Scientist: This site on the TIGR03067 domain-containing protein from an Acidobacteriota bacterium mixes greasy side chains with polar groups, spread over strands and loops. How does a minibinder cover the first without stranding the second?

The target sequence is MKRVLLAAVMSVMCGVLSGSAQEDVTGSWAMEITNPLGLTNKVALVLEQDGETVTGMAGDTPLEGSVDGGDIVMAYDVPETQVGPMTLTFEGTVDGSSMEGAVTFGHFASGTWTAAKEE

The starting binder sequence is SALIEYAKKAAKDPKLRKELQKQLPDYIKRYRELEKAVKEGKGDEEELEELREIVGLSVVFFMFLKNQQDNQ

Computed backbone of the complex, before any changes:
Amino acid sequence: MKRVLLAAVMSVMCGVLSGSAQEDVTGSWAMEITNPLGLTNKVALVLEQDGETVTGMAGDTPLEGSVDGGDIVMAYDVPETQVGPMTLTFEGTVDGSSMEGAVTFGHFASGTWTAAKEE
Amino acid sequence: SALIEYAKKAAKDPKLRKELQKQLPDYIKRYRELEKAVKEGKGDEEELEELREIVGLSVVFFMFLKNQQDNQ
């Protein structure tokens, strides 16, 4: 009776606690960006999260974004391309030490990205 | 599409890569002129989309190629 009751309470509490929780992306990440031609770039991400707000650096470039549950959006500007300044926008999902999703290169092209957390 | 396949070939062939790099400024100029014309209601939107794709794939290709050279 008491052992069965404790197991039932633990199950209910685990069910409630396993609801949607905000992922924490604070830290250093190794990002790989793949363009539609199949070429990859590696970018060091250093992210800091405060609530839903994400700030940080992509390489030497300031980056801003947000996290909502397991969804992340980030963007940074490449100041000089052959067509002028270009914003790279990253949309994806966070799963613990991994992130993945789609990236846009201004209004010109789209690709994919992944990131793996480092120490 | 034929354009994506051409860009993939240029990624693997230094001669095609150099030829694309030489032509890219003219493609960008044509793209910007057509973009302005379309904004003014004068240009062909389908032609603009084709030029946007050419320019976009080319710019992204050289952006990534430059980064790979700098990282090696």

Colleague: It begins with three helices. Helix 1 touches target L37, helix 2 meets target Q82, V83, H107 and F108, and helix 3 runs across the site to target N41. Every structure and binding outcome here is computed, not measured. Each candidate is compared with the parent, the best design so far.

Scientist: Is predicted binding tighter or looser after I28M?

Colleague: Looser. Isoleucine in helix 2 rests against target Q82 and V83, while methionine trades Q82 for F108. Helix 3 picks up some contacts, but binder F61 leaves target L39, and binder R32 loses its hydrogen bond to the target V83 backbone. The branched side chain may seat that loop better.

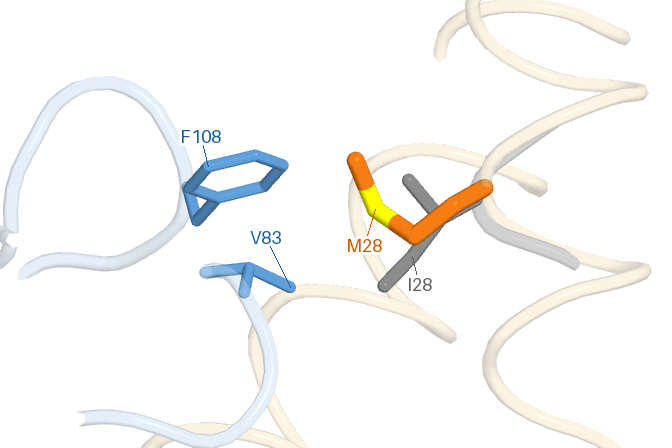
I28M near target V83 and F108, with the old binder laid onto the new pose, the old side chain gray, the new one orange and target residues blue. The close-ups each come from a single predicted structure, whose polar contacts are dashed; only those that persist from model to model count as bonds in the text.

Scientist: How does the K8M candidate compare with the parent?

Colleague: It is predicted to bind about as well. Either side chain lies against target L37 from helix 1. Lysine's carbon chain probably supplies all the greasy contact needed, so K8 stays.

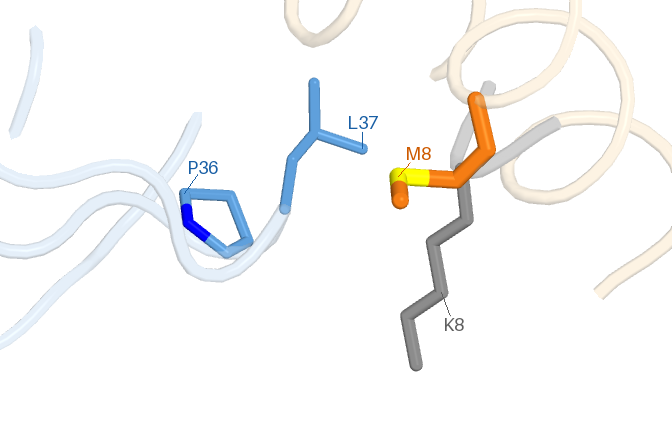
K8M with target P36 and L37.

Scientist: Can F62N be regarded as beneficial?

Colleague: No, it is inconsequential in the prediction. The phenylalanine in helix 3 only grazes target Q82, whereas asparagine sits against it and forms a hydrogen bond. That bond may merely repay the cost of displacing water from both amides. The parent is unchanged.

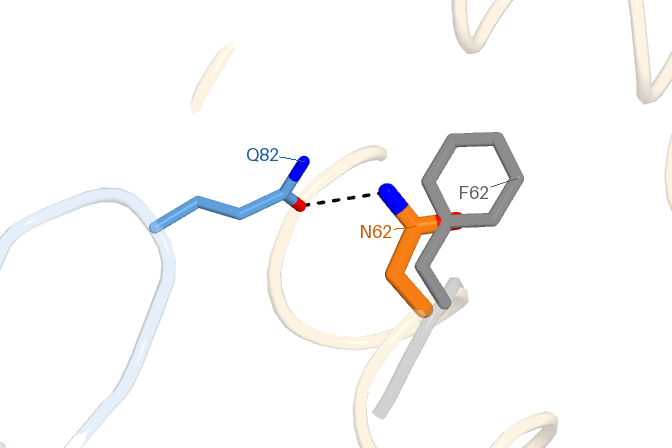
F62N beside target Q82.

Scientist: Tighter or looser after A7E?

Colleague: Tighter, as modelled. Alanine and glutamate both touch target L37 from helix 1, so the contacts don't explain the gain. The longer side chain might cover more of the leucine while keeping its charge in water. A7E is carried forward into the parent.

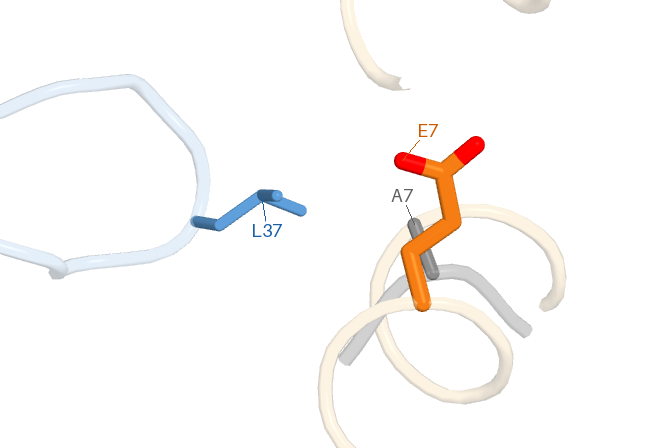
A7E beside target L37.

Scientist: Describe how M63E binds relative to that parent.

Colleague: Far more weakly, by the prediction. The methionine in helix 3 brushes target T81, M86 and F105. Glutamate settles against T81 alone, and binder N67 loses touch with target N41. A carboxylate is probably costly beside this hydrophobic patch, even where the original contacts look light.

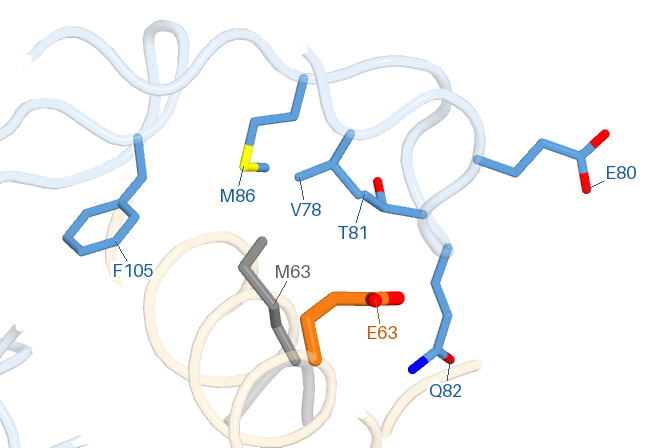
M63E among target V78, E80, T81, Q82, M86 and F105.

Scientist: Does F64H help the binder engage the target?

Colleague: Yes, it is predicted to help. Phenylalanine in helix 3 spreads over target I33, N35, L39, T40, N41 and F105. Histidine keeps the L39 contact and hydrogen-bonds to N41 and the T40 backbone. Binder V59, V60 and M63 also gain contacts with target M86, P36 and L88, respectively. A smaller, polar ring seems to satisfy the strand's polar groups and let the helix settle. F64H joins A7E in the parent.

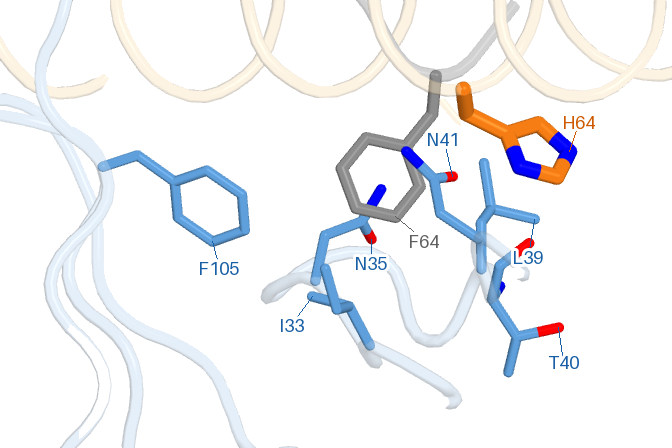
F64H with target I33, N35, L39, T40, N41 and F105.

Scientist: And F62L, tighter or looser?

Colleague: Looser, the prediction says. In this parent F62 rests on target Q82, and so does leucine, leaving no clear explanation. Since asparagine was tolerated earlier, perhaps a flat ring or an amide suits the glutamine better than a branched hydrocarbon does.

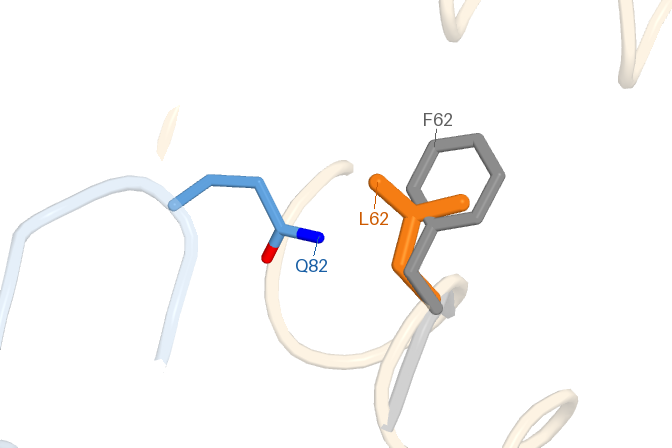
F62L beside target Q82.

Scientist: How does Y31R compare?

Colleague: Its predicted binding is much weaker. Tyrosine in helix 2 hydrogen-bonds to target H107 and leans on F108, while arginine keeps only the F108 contact. Binder M63 gains target T81 and M86, but binder I28 leaves target Q82, binder R52 leaves target F108, and the bond from binder R32 to the target V83 backbone goes. The rigid phenol may hold this whole side in place.

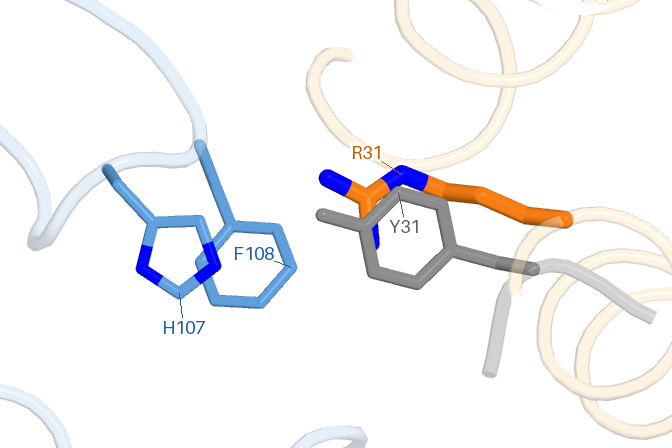
Y31R with target H107 and F108.

Scientist: Is V55F a beneficial mutation?

Colleague: No, it is predicted to be severely detrimental. Valine in helix 3 nestles against target F108. With phenylalanine, the complex has no reliable modelled arrangement, so its contacts can't be described. The likeliest reading is that the ring is too bulky for the space.

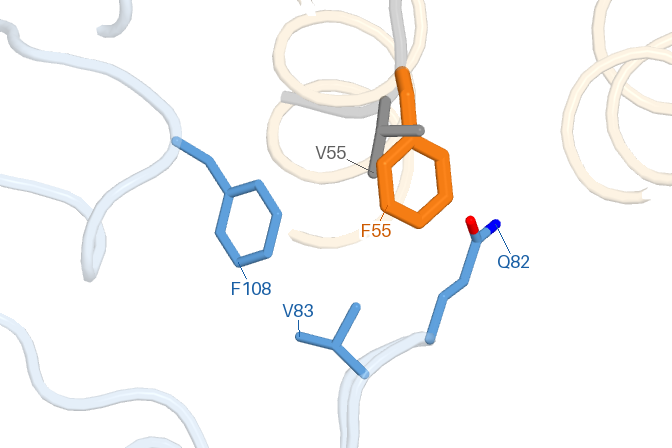
V55F with target Q82, V83 and F108.

Scientist: Does L57A tighten or loosen binding?

Colleague: It is expected to loosen it. Leucine in helix 3 covers target P36 and L37. With alanine the binder shifts, and this residue touches target N35 and L37 and makes a backbone hydrogen bond to N35. Binder E53 and V60 find new contacts, but binder I4 leaves target L37, and binder Y31 and R32 lose their hydrogen bonds. Leucine's bulk may keep the binder in register.

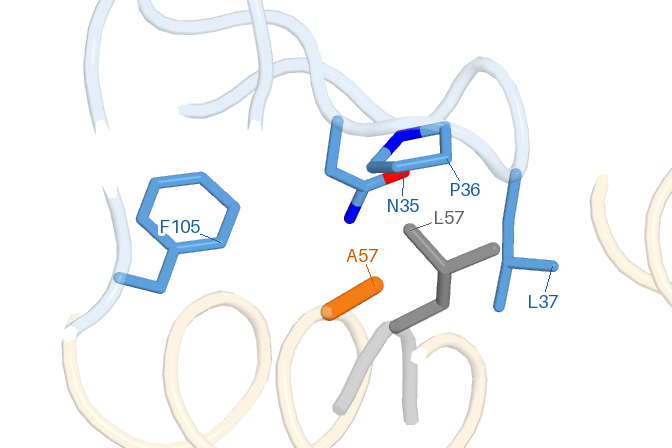
L57A near target N35, P36, L37 and F105, with the old binder laid onto the new pose.

Scientist: Describe the V59P candidate against the parent.

Colleague: It is predicted to bind far more weakly. Valine sits on target V83 and M86, and the proline variant yields no trustworthy pose. Proline lacks the backbone NH that a helix needs, so it probably distorts helix 3, which carries much of the interface.

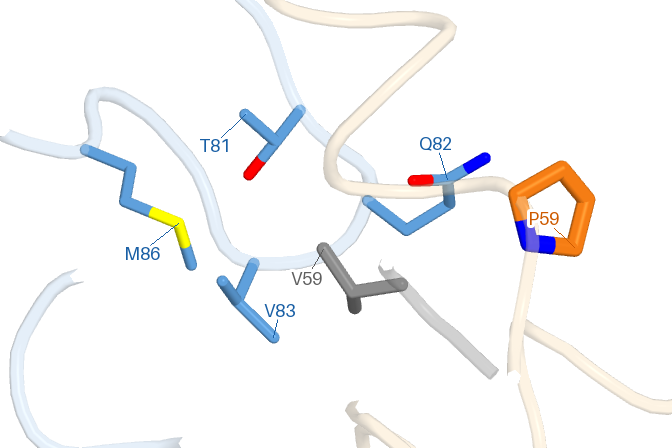
V59P laid onto the earlier design's pose, with target T81, Q82, V83 and M86.

Scientist: Can N67T be counted as a benefit?

Colleague: No, it is detrimental as computed. Asparagine, late in helix 3, touches target N41 and hydrogen-bonds to the K42 backbone. Threonine keeps only the N41 contact. Binder H64 gains contact with target N41 but loses its bond to the T40 backbone, and target M86 meets binder M63 instead of V59. Threonine is probably too short to reach the K42 backbone.

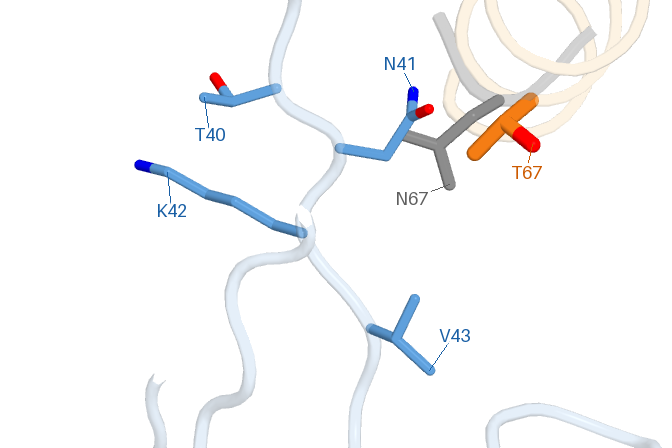
N67T along target T40, N41, K42 and V43.

Scientist: What about I28M on the present parent, tighter or looser?

Colleague: Looser again in the prediction. Methionine keeps target V83 but gives up Q82, and binder R32 once more loses its bond to the target V83 backbone. The same losses in two backgrounds strengthen the inference that isoleucine's shape matters.

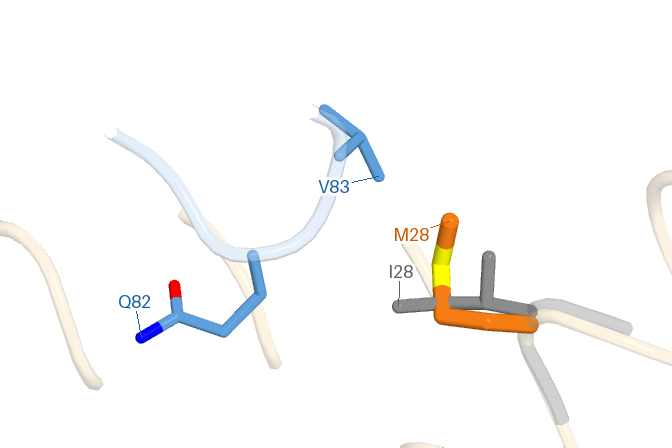
I28M with target Q82 and V83.

Scientist: How does F61L bind compared with the parent?

Colleague: More tightly, as modelled. Both side chains meet target L37 from helix 3, so the contacts leave the gain unexplained. Leucine may simply fit better among the binder residues crowding around that target leucine. The parent now carries A7E/F61L/F64H.

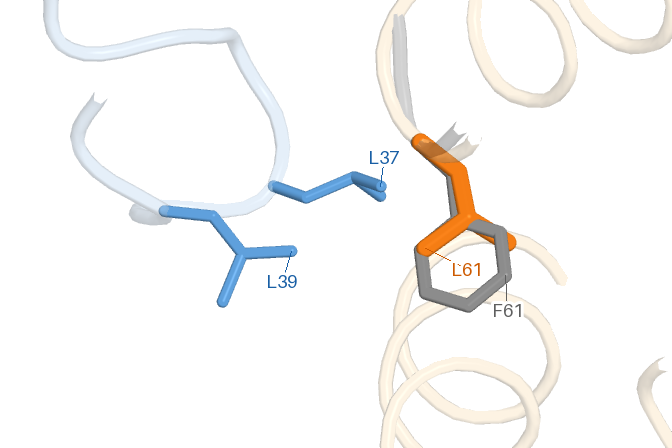
F61L with target L37 and L39.

Scientist: Is H64T good for engagement?

Colleague: No, it is predicted to hurt. Threonine hydrogen-bonds to target N35 and N41 and touches L39 and N41, but lacks histidine's bond to the T40 backbone. Binder Q68 takes up that backbone, while binder V60 loses target L37. Polarity alone seems insufficient here, and histidine's reach and shape probably count too.

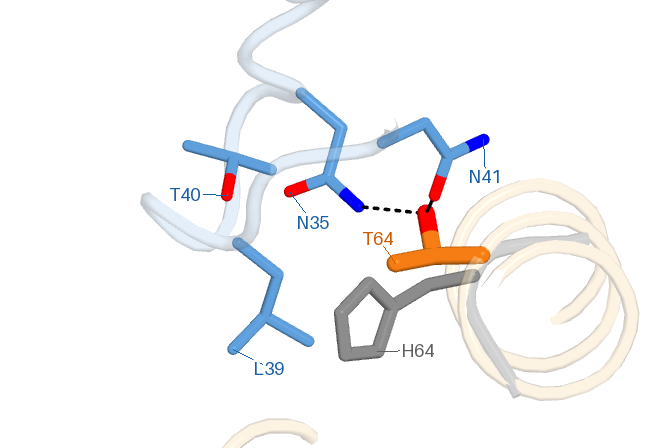
H64T among target N35, L39, T40 and N41.

Scientist: Tighter or looser with V59A?

Colleague: Much looser, by the prediction. Alanine keeps target V83 but no longer reaches M86. Binder H64 gains contact and a backbone bond with target N41, yet both H64 and binder N67 lose their bonds to the target T40 and K42 backbone. Binder V60 also leaves target L37. Alanine favors helices, so missing bulk is the likelier cause, with effects spreading along helix 3.

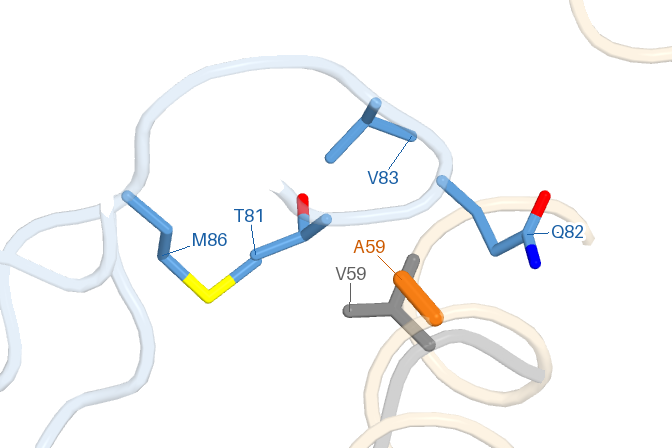
V59A with target T81, Q82, V83 and M86.

Scientist: Describe how K8R binds relative to the parent.

Colleague: About the same, as computed. Arginine keeps lysine's contact with target L37 and adds a hydrogen bond to its backbone. Competition from water may cancel that bond's value. As with methionine, the position seems indifferent among long side chains, and K8 stays.

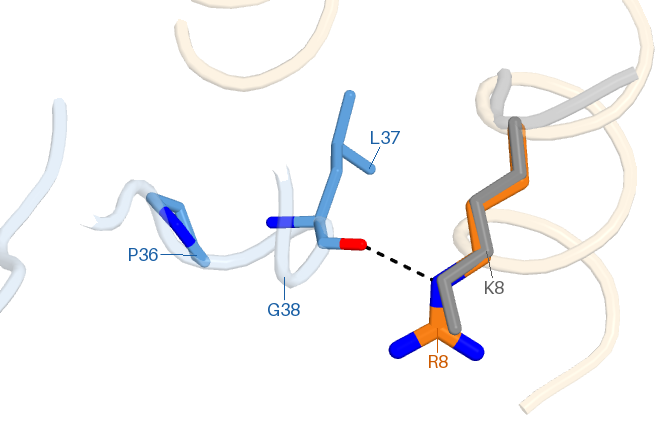
K8R with target P36, L37 and G38.

Scientist: Which design is best overall?

Colleague: The one carrying A7E/F61L/F64H. It is predicted to bind far better than the start, and its modelled interface is confident.

Its sequence is SALIEYEKKAAKDPKLRKELQKQLPDYIKRYRELEKAVKEGKGDEEELEELREIVGLSVVLFMHLKNQQDNQ

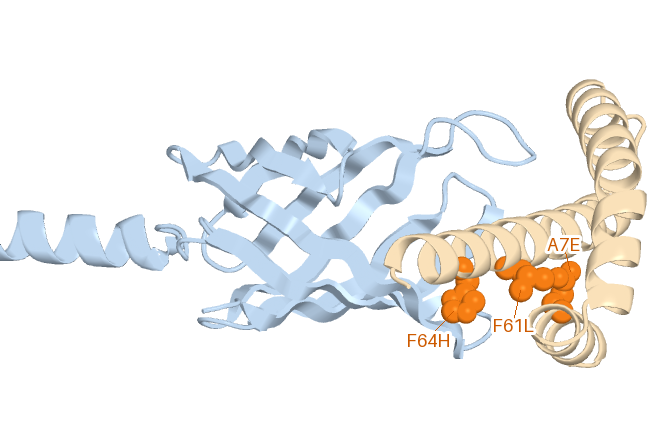
The whole final complex, with the target pale blue, the binder pale orange and the side chains that differ from the start as orange spheres.

Scientist: So what does this target want from a binder?

Colleague: The predictions favor a closely fitted hydrophobic center on helix 3. That means binder V55 against target F108, binder V59 on target V83 and M86, and binder V60 and M63 over target F105. Around target L37, they favor leucines at binder positions 57 and 61 and glutamate at 7, while position 8 accepts lysine, methionine or arginine.

At the edges, they favor well-placed hydrogen bonds. Binder H64 and N67 engage the target strand from T40 to K42. Binder Y31 bonds to target H107, and binder R32 to the target V83 backbone, with binder I28 alongside. Binder position 62 takes phenylalanine or asparagine beside target Q82, but leucine fares worse.

The predictions argue most strongly against a large ring at binder position 55, proline or alanine at 59, a negative charge at 63 and arginine at 31. They also disfavor methionine at 28, alanine at 57 and threonine at 64 or 67. An added hydrogen bond does not by itself ensure a predicted gain, and the mutations that fare worst among those with a usable pose also disturb their neighbors' contacts.